The DUF1569 domain-containing protein from bacteria presents a largely oily site, where methionines, prolines, valines and two aromatic rings lie beside a few charged groups. A binder has to cover that surface without stranding polar groups away from water.

Target sequence: MRESVFDDGVREGIQRRIARLGPDAQRQFGRMDARQMVCHLADQLRVALGEIAAQPMPGPWMMRHTPVKQFVIDVMPWPKGRVQGPPEAFTTVPAEWARDVATLRDLLERFASHAGDHRWAPHPIFGEMTGPLWGRLTRRHFDHHLKQFGV

The starting minibinder has 64 residues and meets the site with two helices: MKYTQKDAEFVIYFIKQAIKAKKKVEKSGDNSEDAKEELKFLTKLIKEMKKLLKEVEKQLKEQQ

A model of the two together, with the target as the first chain:
Amino acid sequence: MRESVFDDGVREGIQRRIARLGPDAQRQFGRMDARQMVCHLADQLRVALGEIAAQPMPGPWMMRHTPVKQFVIDVMPWPKGRVQGPPEAFTTVPAEWARDVATLRDLLERFASHAGDHRWAPHPIFGEMTGPLWGRLTRRHFDHHLKQFGV
Amino acid sequence: MKYTQKDAEFVIYFIKQAIKAKKKVEKSGDNSEDAKEELKFLTKLIKEMKKLLKEVEKQLKEQQ
């Protein structure tokens, strides 16, 4: 429940799951193929790092505030095929598999290196974010899409 | 704050989801410290959301 990509062991586990992923991995739900999913995860990290500016998305105001924000991020099941990220996280087009995967793996490590930062990009749905909250949200996001491809 | 009928609907939805989540942990038999912390969080969340619902309902009634 409190696992975060900022924990080295958790992140190492995620990196091992990425290493098992192939470009022709069969999706178990949703619409993306594996190549698109790798690019999507990378774009989401860029949004979190503030490298891609994502516009606020509509939603219930209480999701921007504790305790509902924490409940949605840490506890609520994420529906398969219905979780929509900001459109800005779907912009990178697949190029070469090995390079795209290497970029994702490097981005995840670079994201984790910011764990101690005092300022964090807001989330388009959840608004103001802390580092710990971004770290837990990112873990759930990676877990969701890796499960999408059986890894 | 000026509440809407939609706010009441969302608060009710989140209460139901929190109760479901709490029951799932209780039925799992998981006695880990993480499970205990989750139950404590969910119990507090449900209490706070029920209080919010009363505030929302009171204000909406006063707007009629």

All structures and binding outcomes here are in silico predictions, resting on a model's assessment of the interface rather than on measurement. Each design is built from and compared with the reference, the best design so far.

## Design 1

With Y3N, D7T and L42I, predicted affinity falls sharply. Binder Tyr3 and Asp7 both pack against target Trp61, with Asp7 also hydrogen bonding to it, and their replacements keep none of this. Ile42 only grazes target Phe71. Uncovering Trp61 is a likely cost, though the changes are not separated.

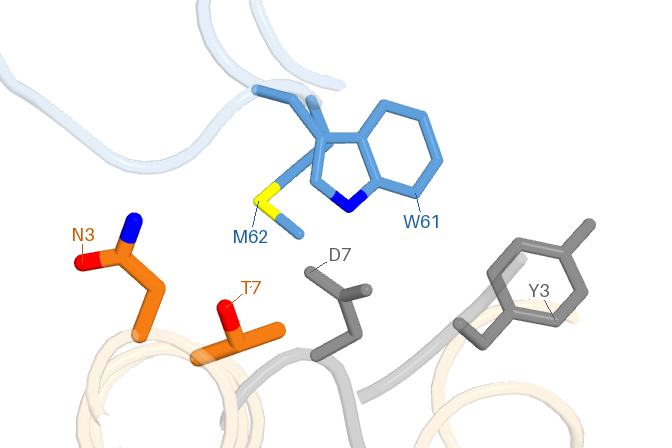
D7T and Y3N near target Trp61 and Met62, with old side chains gray, new ones orange and target residues blue. The close-ups each come from a single predicted structure, whose polar contacts are dashed; the discussion ignores those that don't recur across predictions.

## Design 2

F10L, V11D and F14L, all in helix 1, leave predicted affinity about level, so the reference stays. Asp11 gains hydrogen bonds to the backbone of target Trp61 and Met62, while Leu14 gives up target Met62, Val68, Phe71 and Val72. Gains and losses may cancel.

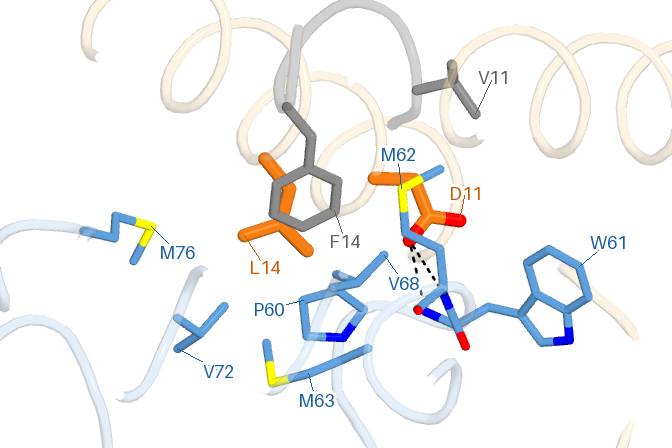
F14L and V11D among target Pro60, Trp61, Met62, Met63 and Met76.

## Design 3

The design carrying Y13F and F41Y outperforms the reference in silico and replaces it. Phe13 still rests on target Met76. In helix 2, Tyr41 trades packing against target Gln70, Phe71 and Val75 for packing and a hydrogen bond with target Asp74. Pairing a hydroxyl with that carboxylate plausibly drives the gain.

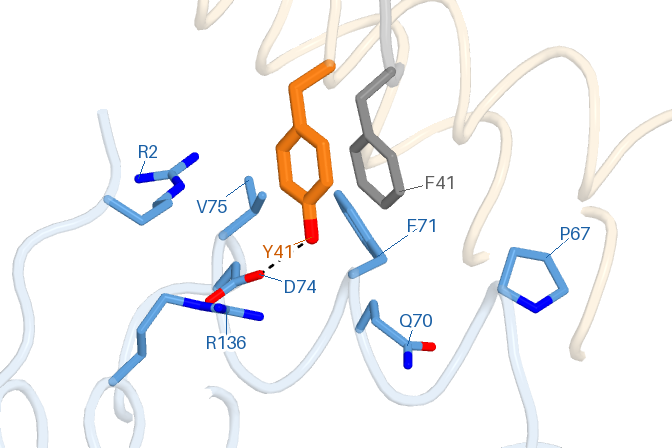
F41Y beside target Gln70, Phe71, Asp74 and Val75.

## Design 4

Predicted affinity decreases with E38W and Y41Q. Trp38 lies against target Arg2, Asp74 and Val75 but gives up Glu38's salt bridge to Arg2. Gln41 hydrogen bonds to Arg2 instead of Asp74. The extra packing apparently does not repay the lost pairings.

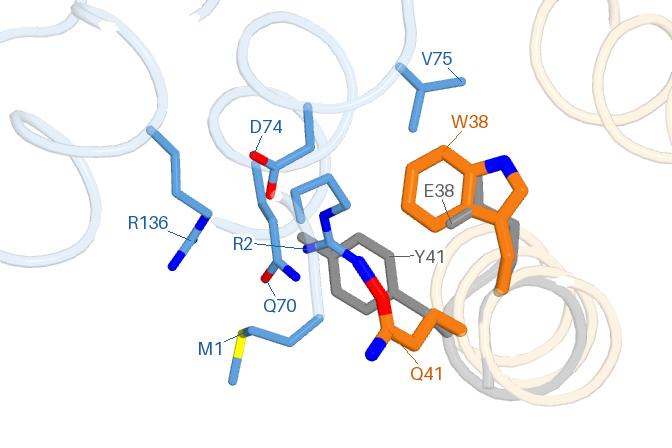
E38W and Y41Q near target Arg2, Asp74 and Val75.

## Design 5

Together, M1L, Y3W and F10N underperform badly in silico. In the binder's opening loop, Leu1 reaches target Trp61 and Trp3 spreads onto target Met62 and His65. However, polar Asn10 leaves target Pro60, and binder Asp7 loses Trp61. These losses may outweigh the broader loop contact.

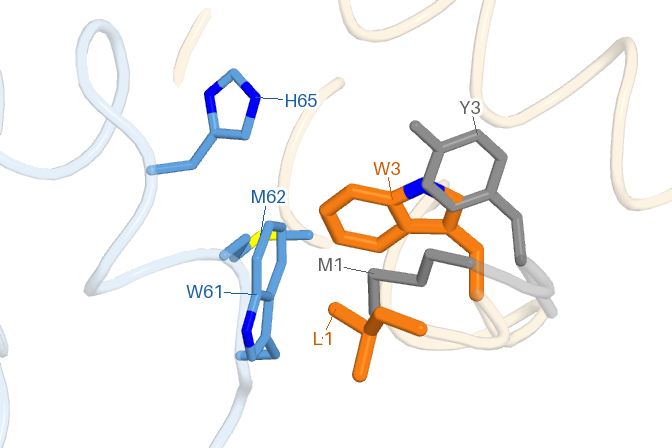
Y3W and M1L with target Trp61, Met62 and His65.

## Design 6

A18G and E37S lower predicted affinity. Ala18's methyl sits against target Phe71, which Gly18 scarcely reaches, while position 37 stays marginal. The likelier culprit is glycine, which removes packing and can also loosen a helix.

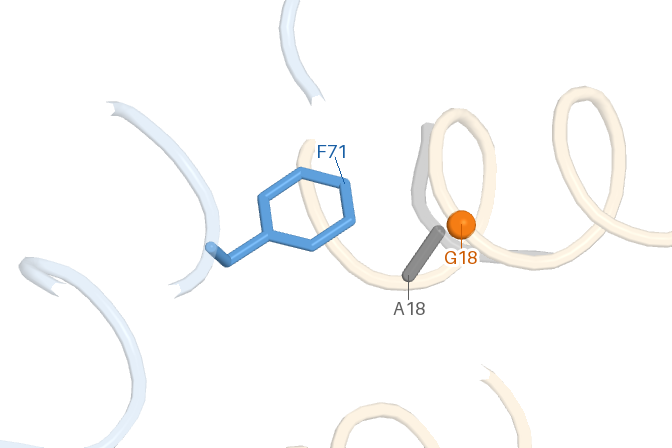
A18G opposite target Phe71.

## Design 7

After Y3P, E38R and E48D, predicted affinity is essentially unchanged, and none is kept. Pro3 still meets target Trp61, and Asp48 target Pro67. Arg38 loses the salt bridge to target Arg2, perhaps offset by new hydrogen bonds from binder Met1 and Asp7 around target Trp61 and Met62.

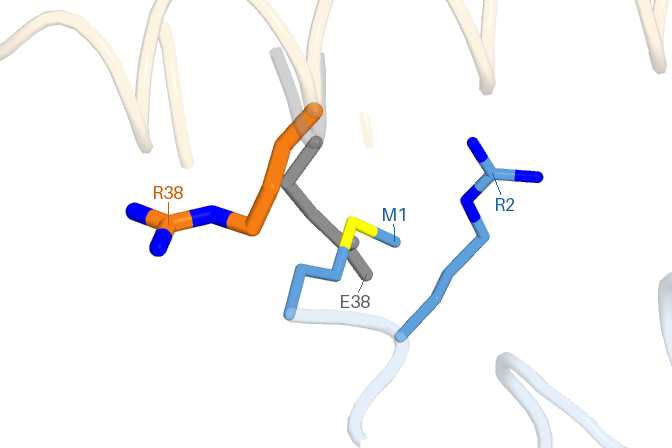
E38R near target Met1 and Arg2.

## Design 8

E38Y with L52I brings a large decrease in predicted affinity. Tyr38 exchanges the salt bridge for a faint touch on target Val75, and Ile52 loses contacts that were already slight. Binder Asp7 also lets go of target Trp61, so the damage may extend beyond the changed positions.

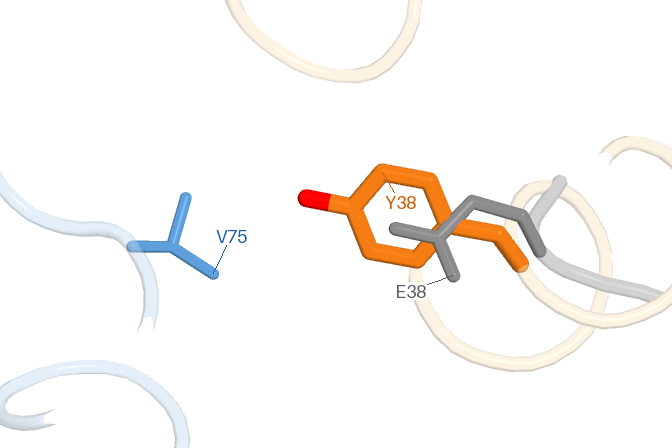
E38Y near target Val75, with the old binder overlaid on the new pose.

## Design 9

The pair E37R and E38L underperforms in silico. Arg37 finds no lasting partner, and Leu38 settles on target Val75 in place of the salt bridge. That seems a poor trade, especially as binder Phe14 also leaves target Phe71.

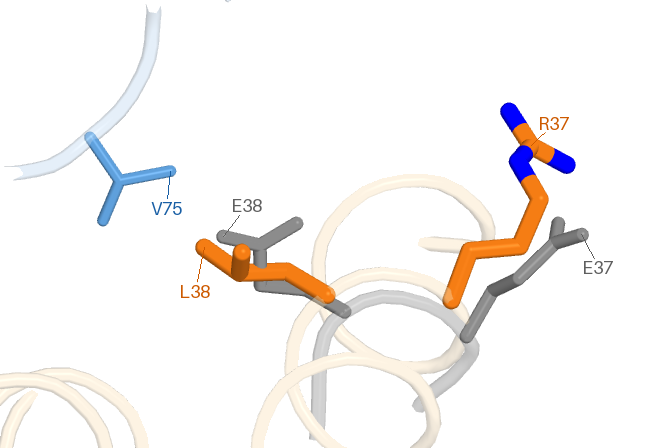
E38L and E37R with target Val75, the old binder overlaid on the new pose.

## Design 10

With E38N and L45G, predicted affinity falls. Asn38 reduces the salt bridge with target Arg2 to a hydrogen bond. Gly45 removes a side chain that covered target Pro67 and Phe71, probably leaving a gap and a more flexible helix 2.

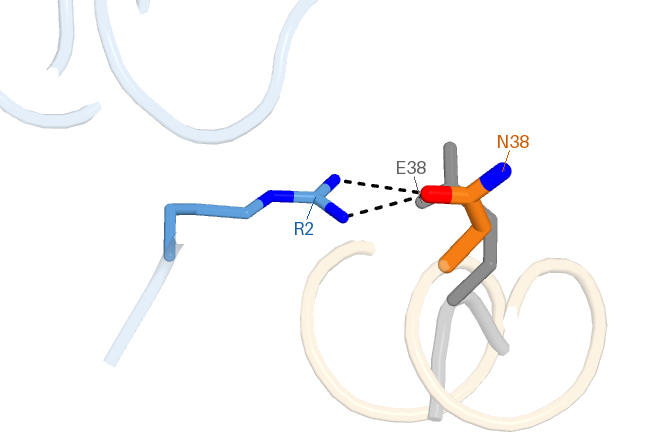
E38N beside target Arg2, with the old binder overlaid on the new pose.

## Design 11

D34L, E37Q and L42F decrease predicted affinity. Positions 34 and 37 lose only glancing contact with target Met1, and Phe42 meets target Val75 as leucine did. The contacts do not explain the decline.

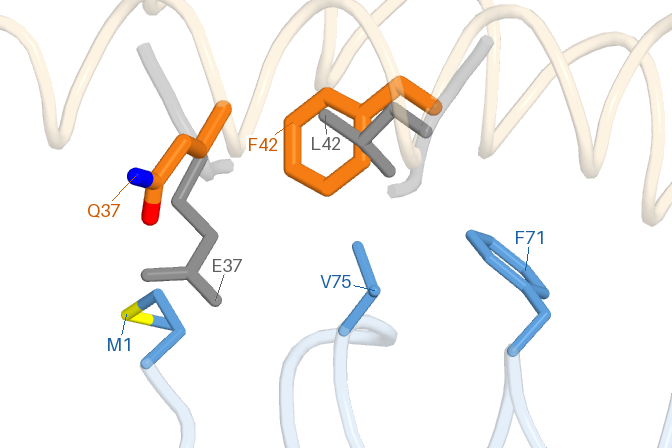
L42F and E37Q near target Met1, Phe71 and Val75.

## Design 12

Predicted affinity falls steeply with E48M and M49N. In the reference, Glu48 touches target Pro67, and Met49 covers target Pro67, Val68 and Phe71. The changed binder cannot be placed reliably, so its contacts are unknown. A short, polar asparagine probably suits that oily patch poorly.

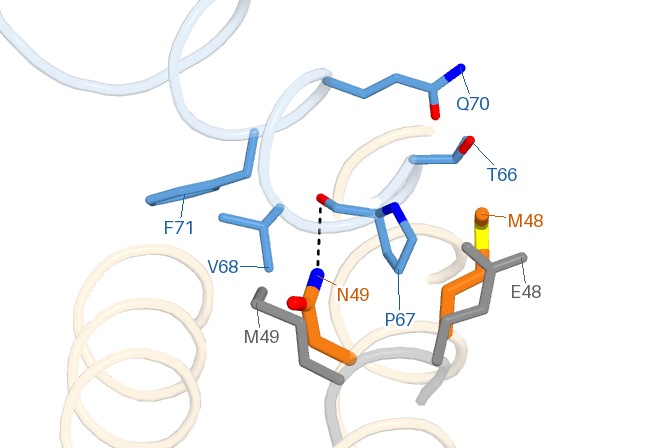
M49N and E48M with target Pro67, Val68 and Phe71.

## Design 13

D7P and Y41F underperform in silico by a wide margin. Two hydrogen bonds disappear, from Asp7 to target Trp61 and from Tyr41 to target Asp74, although Phe41 finds other packing. Proline may also distort helix 1, as binder Tyr3 leaves Trp61 too.

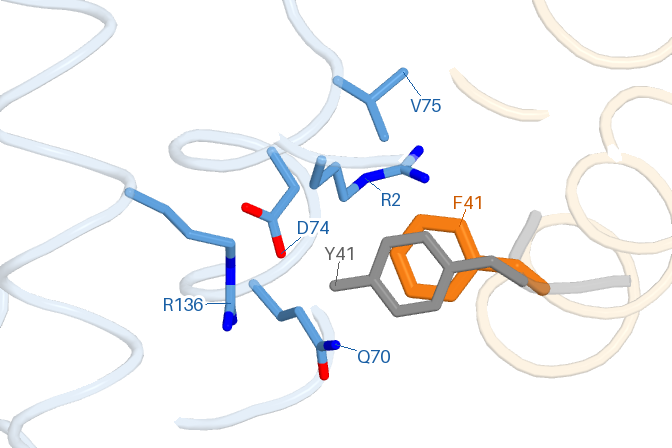
Y41F among target Arg2, Gln70, Asp74 and Val75.

## Design 14

With F10L and T43S, predicted affinity rises, and both join the reference. Leu10 keeps phenylalanine's partners, target Pro60 and Met62, while position 43 stays off the interface. Binder Val11, Gln17 and Leu52 gain packing, perhaps through a closer fit, but the first two also do so in several designs that underperform.

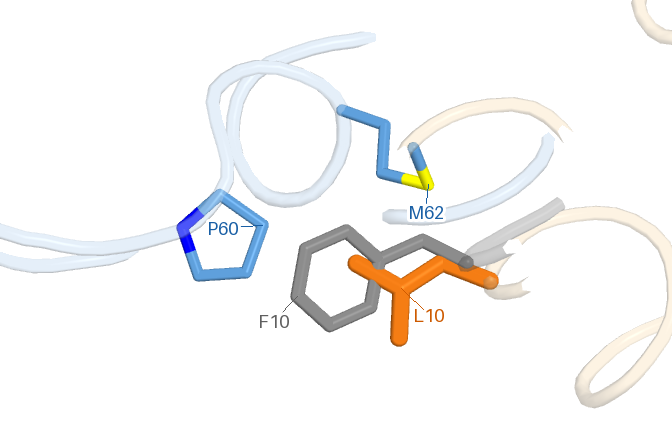
F10L against target Pro60 and Met62.

## Design 15

Y3V and L10M roughly match the reference in silico and are not carried forward. Val3 still touches target Trp61, and Met10 target Pro60 and Met62. Both positions seem to accept more than one nonpolar shape.

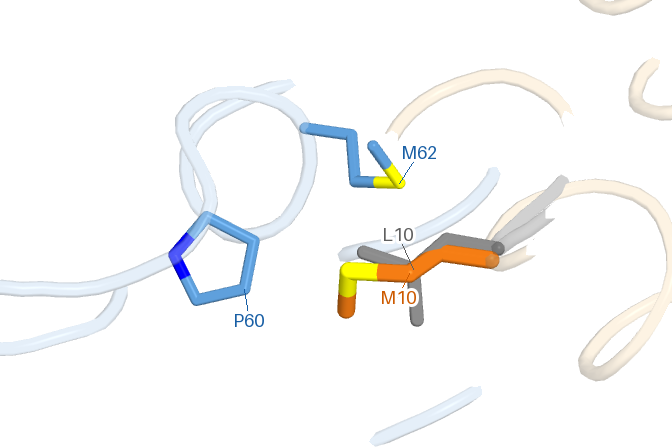
L10M against target Pro60 and Met62.

## Design 16

F13E combined with A18G greatly decreases predicted affinity. Glu13 abandons target Met76, Gly18 only brushes target Phe71 and Val75, and binder Asp7 and Leu10 lose contacts further along helix 1. A charge facing methionine plausibly compounds the glycine penalty suspected in design 6.

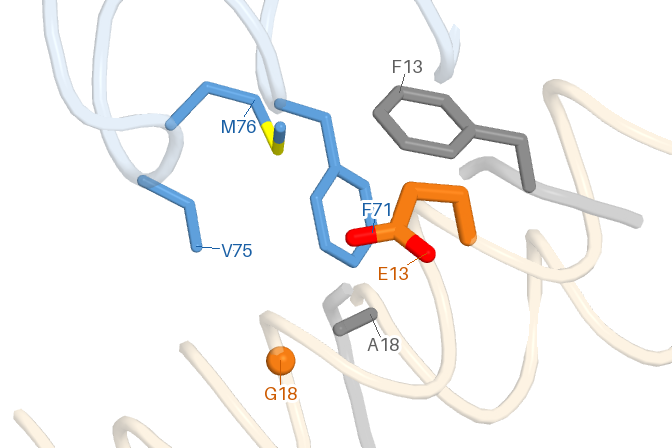
A18G and F13E near target Phe71, Val75 and Met76.

## Design 17

On making D7E and L10I, predicted affinity falls. Both residues keep their packing partners, but Glu7 lacks the hydrogen bond to target Trp61. Its extra methylene may misplace the carboxylate, and the branching of Ile10 near the backbone could also contribute.

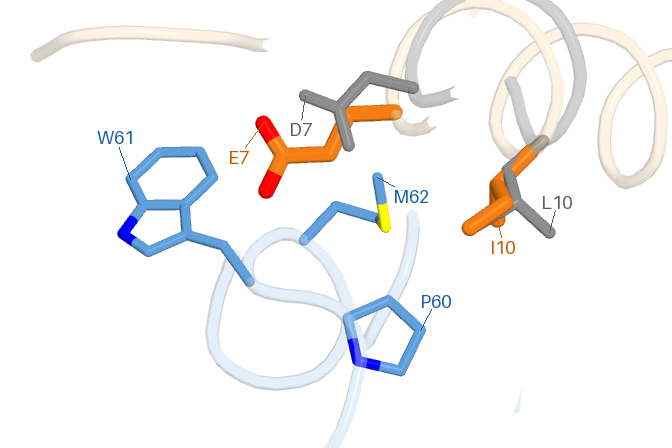
D7E and L10I beside target Pro60, Trp61 and Met62.

## Design 18

E33A, E38F and E48D increase predicted affinity and are all kept. Position 33 remains off the interface, and Asp48 retains target Pro67. Phe38 replaces the salt bridge with packing on target Met1, Arg2 and Val75. That ring is a plausible source of the gain, though it is never tested alone.

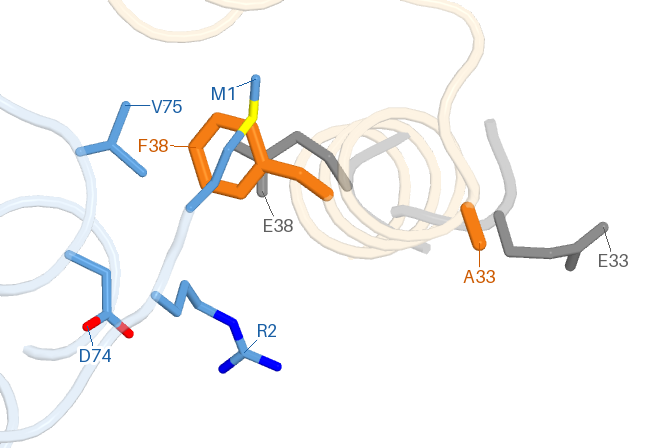
E38F and E33A with target Met1, Arg2, Asp74 and Val75.

## What the target wants

Design 18 is the best overall: MKYTQKDAELVIFFIKQAIKAKKKVEKSGDNSADAKEFLKYLSKLIKDMKKLLKEVEKQLKEQQ

It carries F10L, Y13F, E33A, E38F, F41Y, T43S and E48D. Its interface is confidently modelled, and its predicted affinity is far above that of the start.

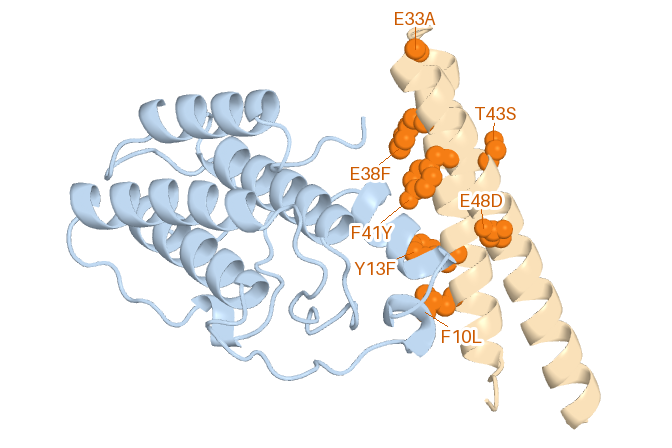
The final complex, with the target pale blue, the binder pale orange and side chains that differ from the start as orange spheres.

The predictions favor a broad nonpolar face. On binder helix 1, Leu10 and Val11 cover target Met62, Phe13 meets target Met76, and Phe14 and Ala18 lie against target Phe71. On helix 2, Leu45 and Met49 also close around Phe71, while Phe38 and Leu42 cover target Val75. Position 38 appears selective, since designs with tryptophan, tyrosine, leucine or asparagine there underperform, always alongside other changes.

They also favor two well-placed polar side chains: binder Asp7 hydrogen bonding to target Trp61, and binder Tyr41 to target Asp74. Binder position 3 tolerates tyrosine, proline or valine against Trp61.

Because every change comes with companions, what to avoid is an inference. The predictions disfavor glycine at binder positions 18 and 45, polar side chains at 10, 13 and 49, and threonine, proline or even glutamate in place of Asp7.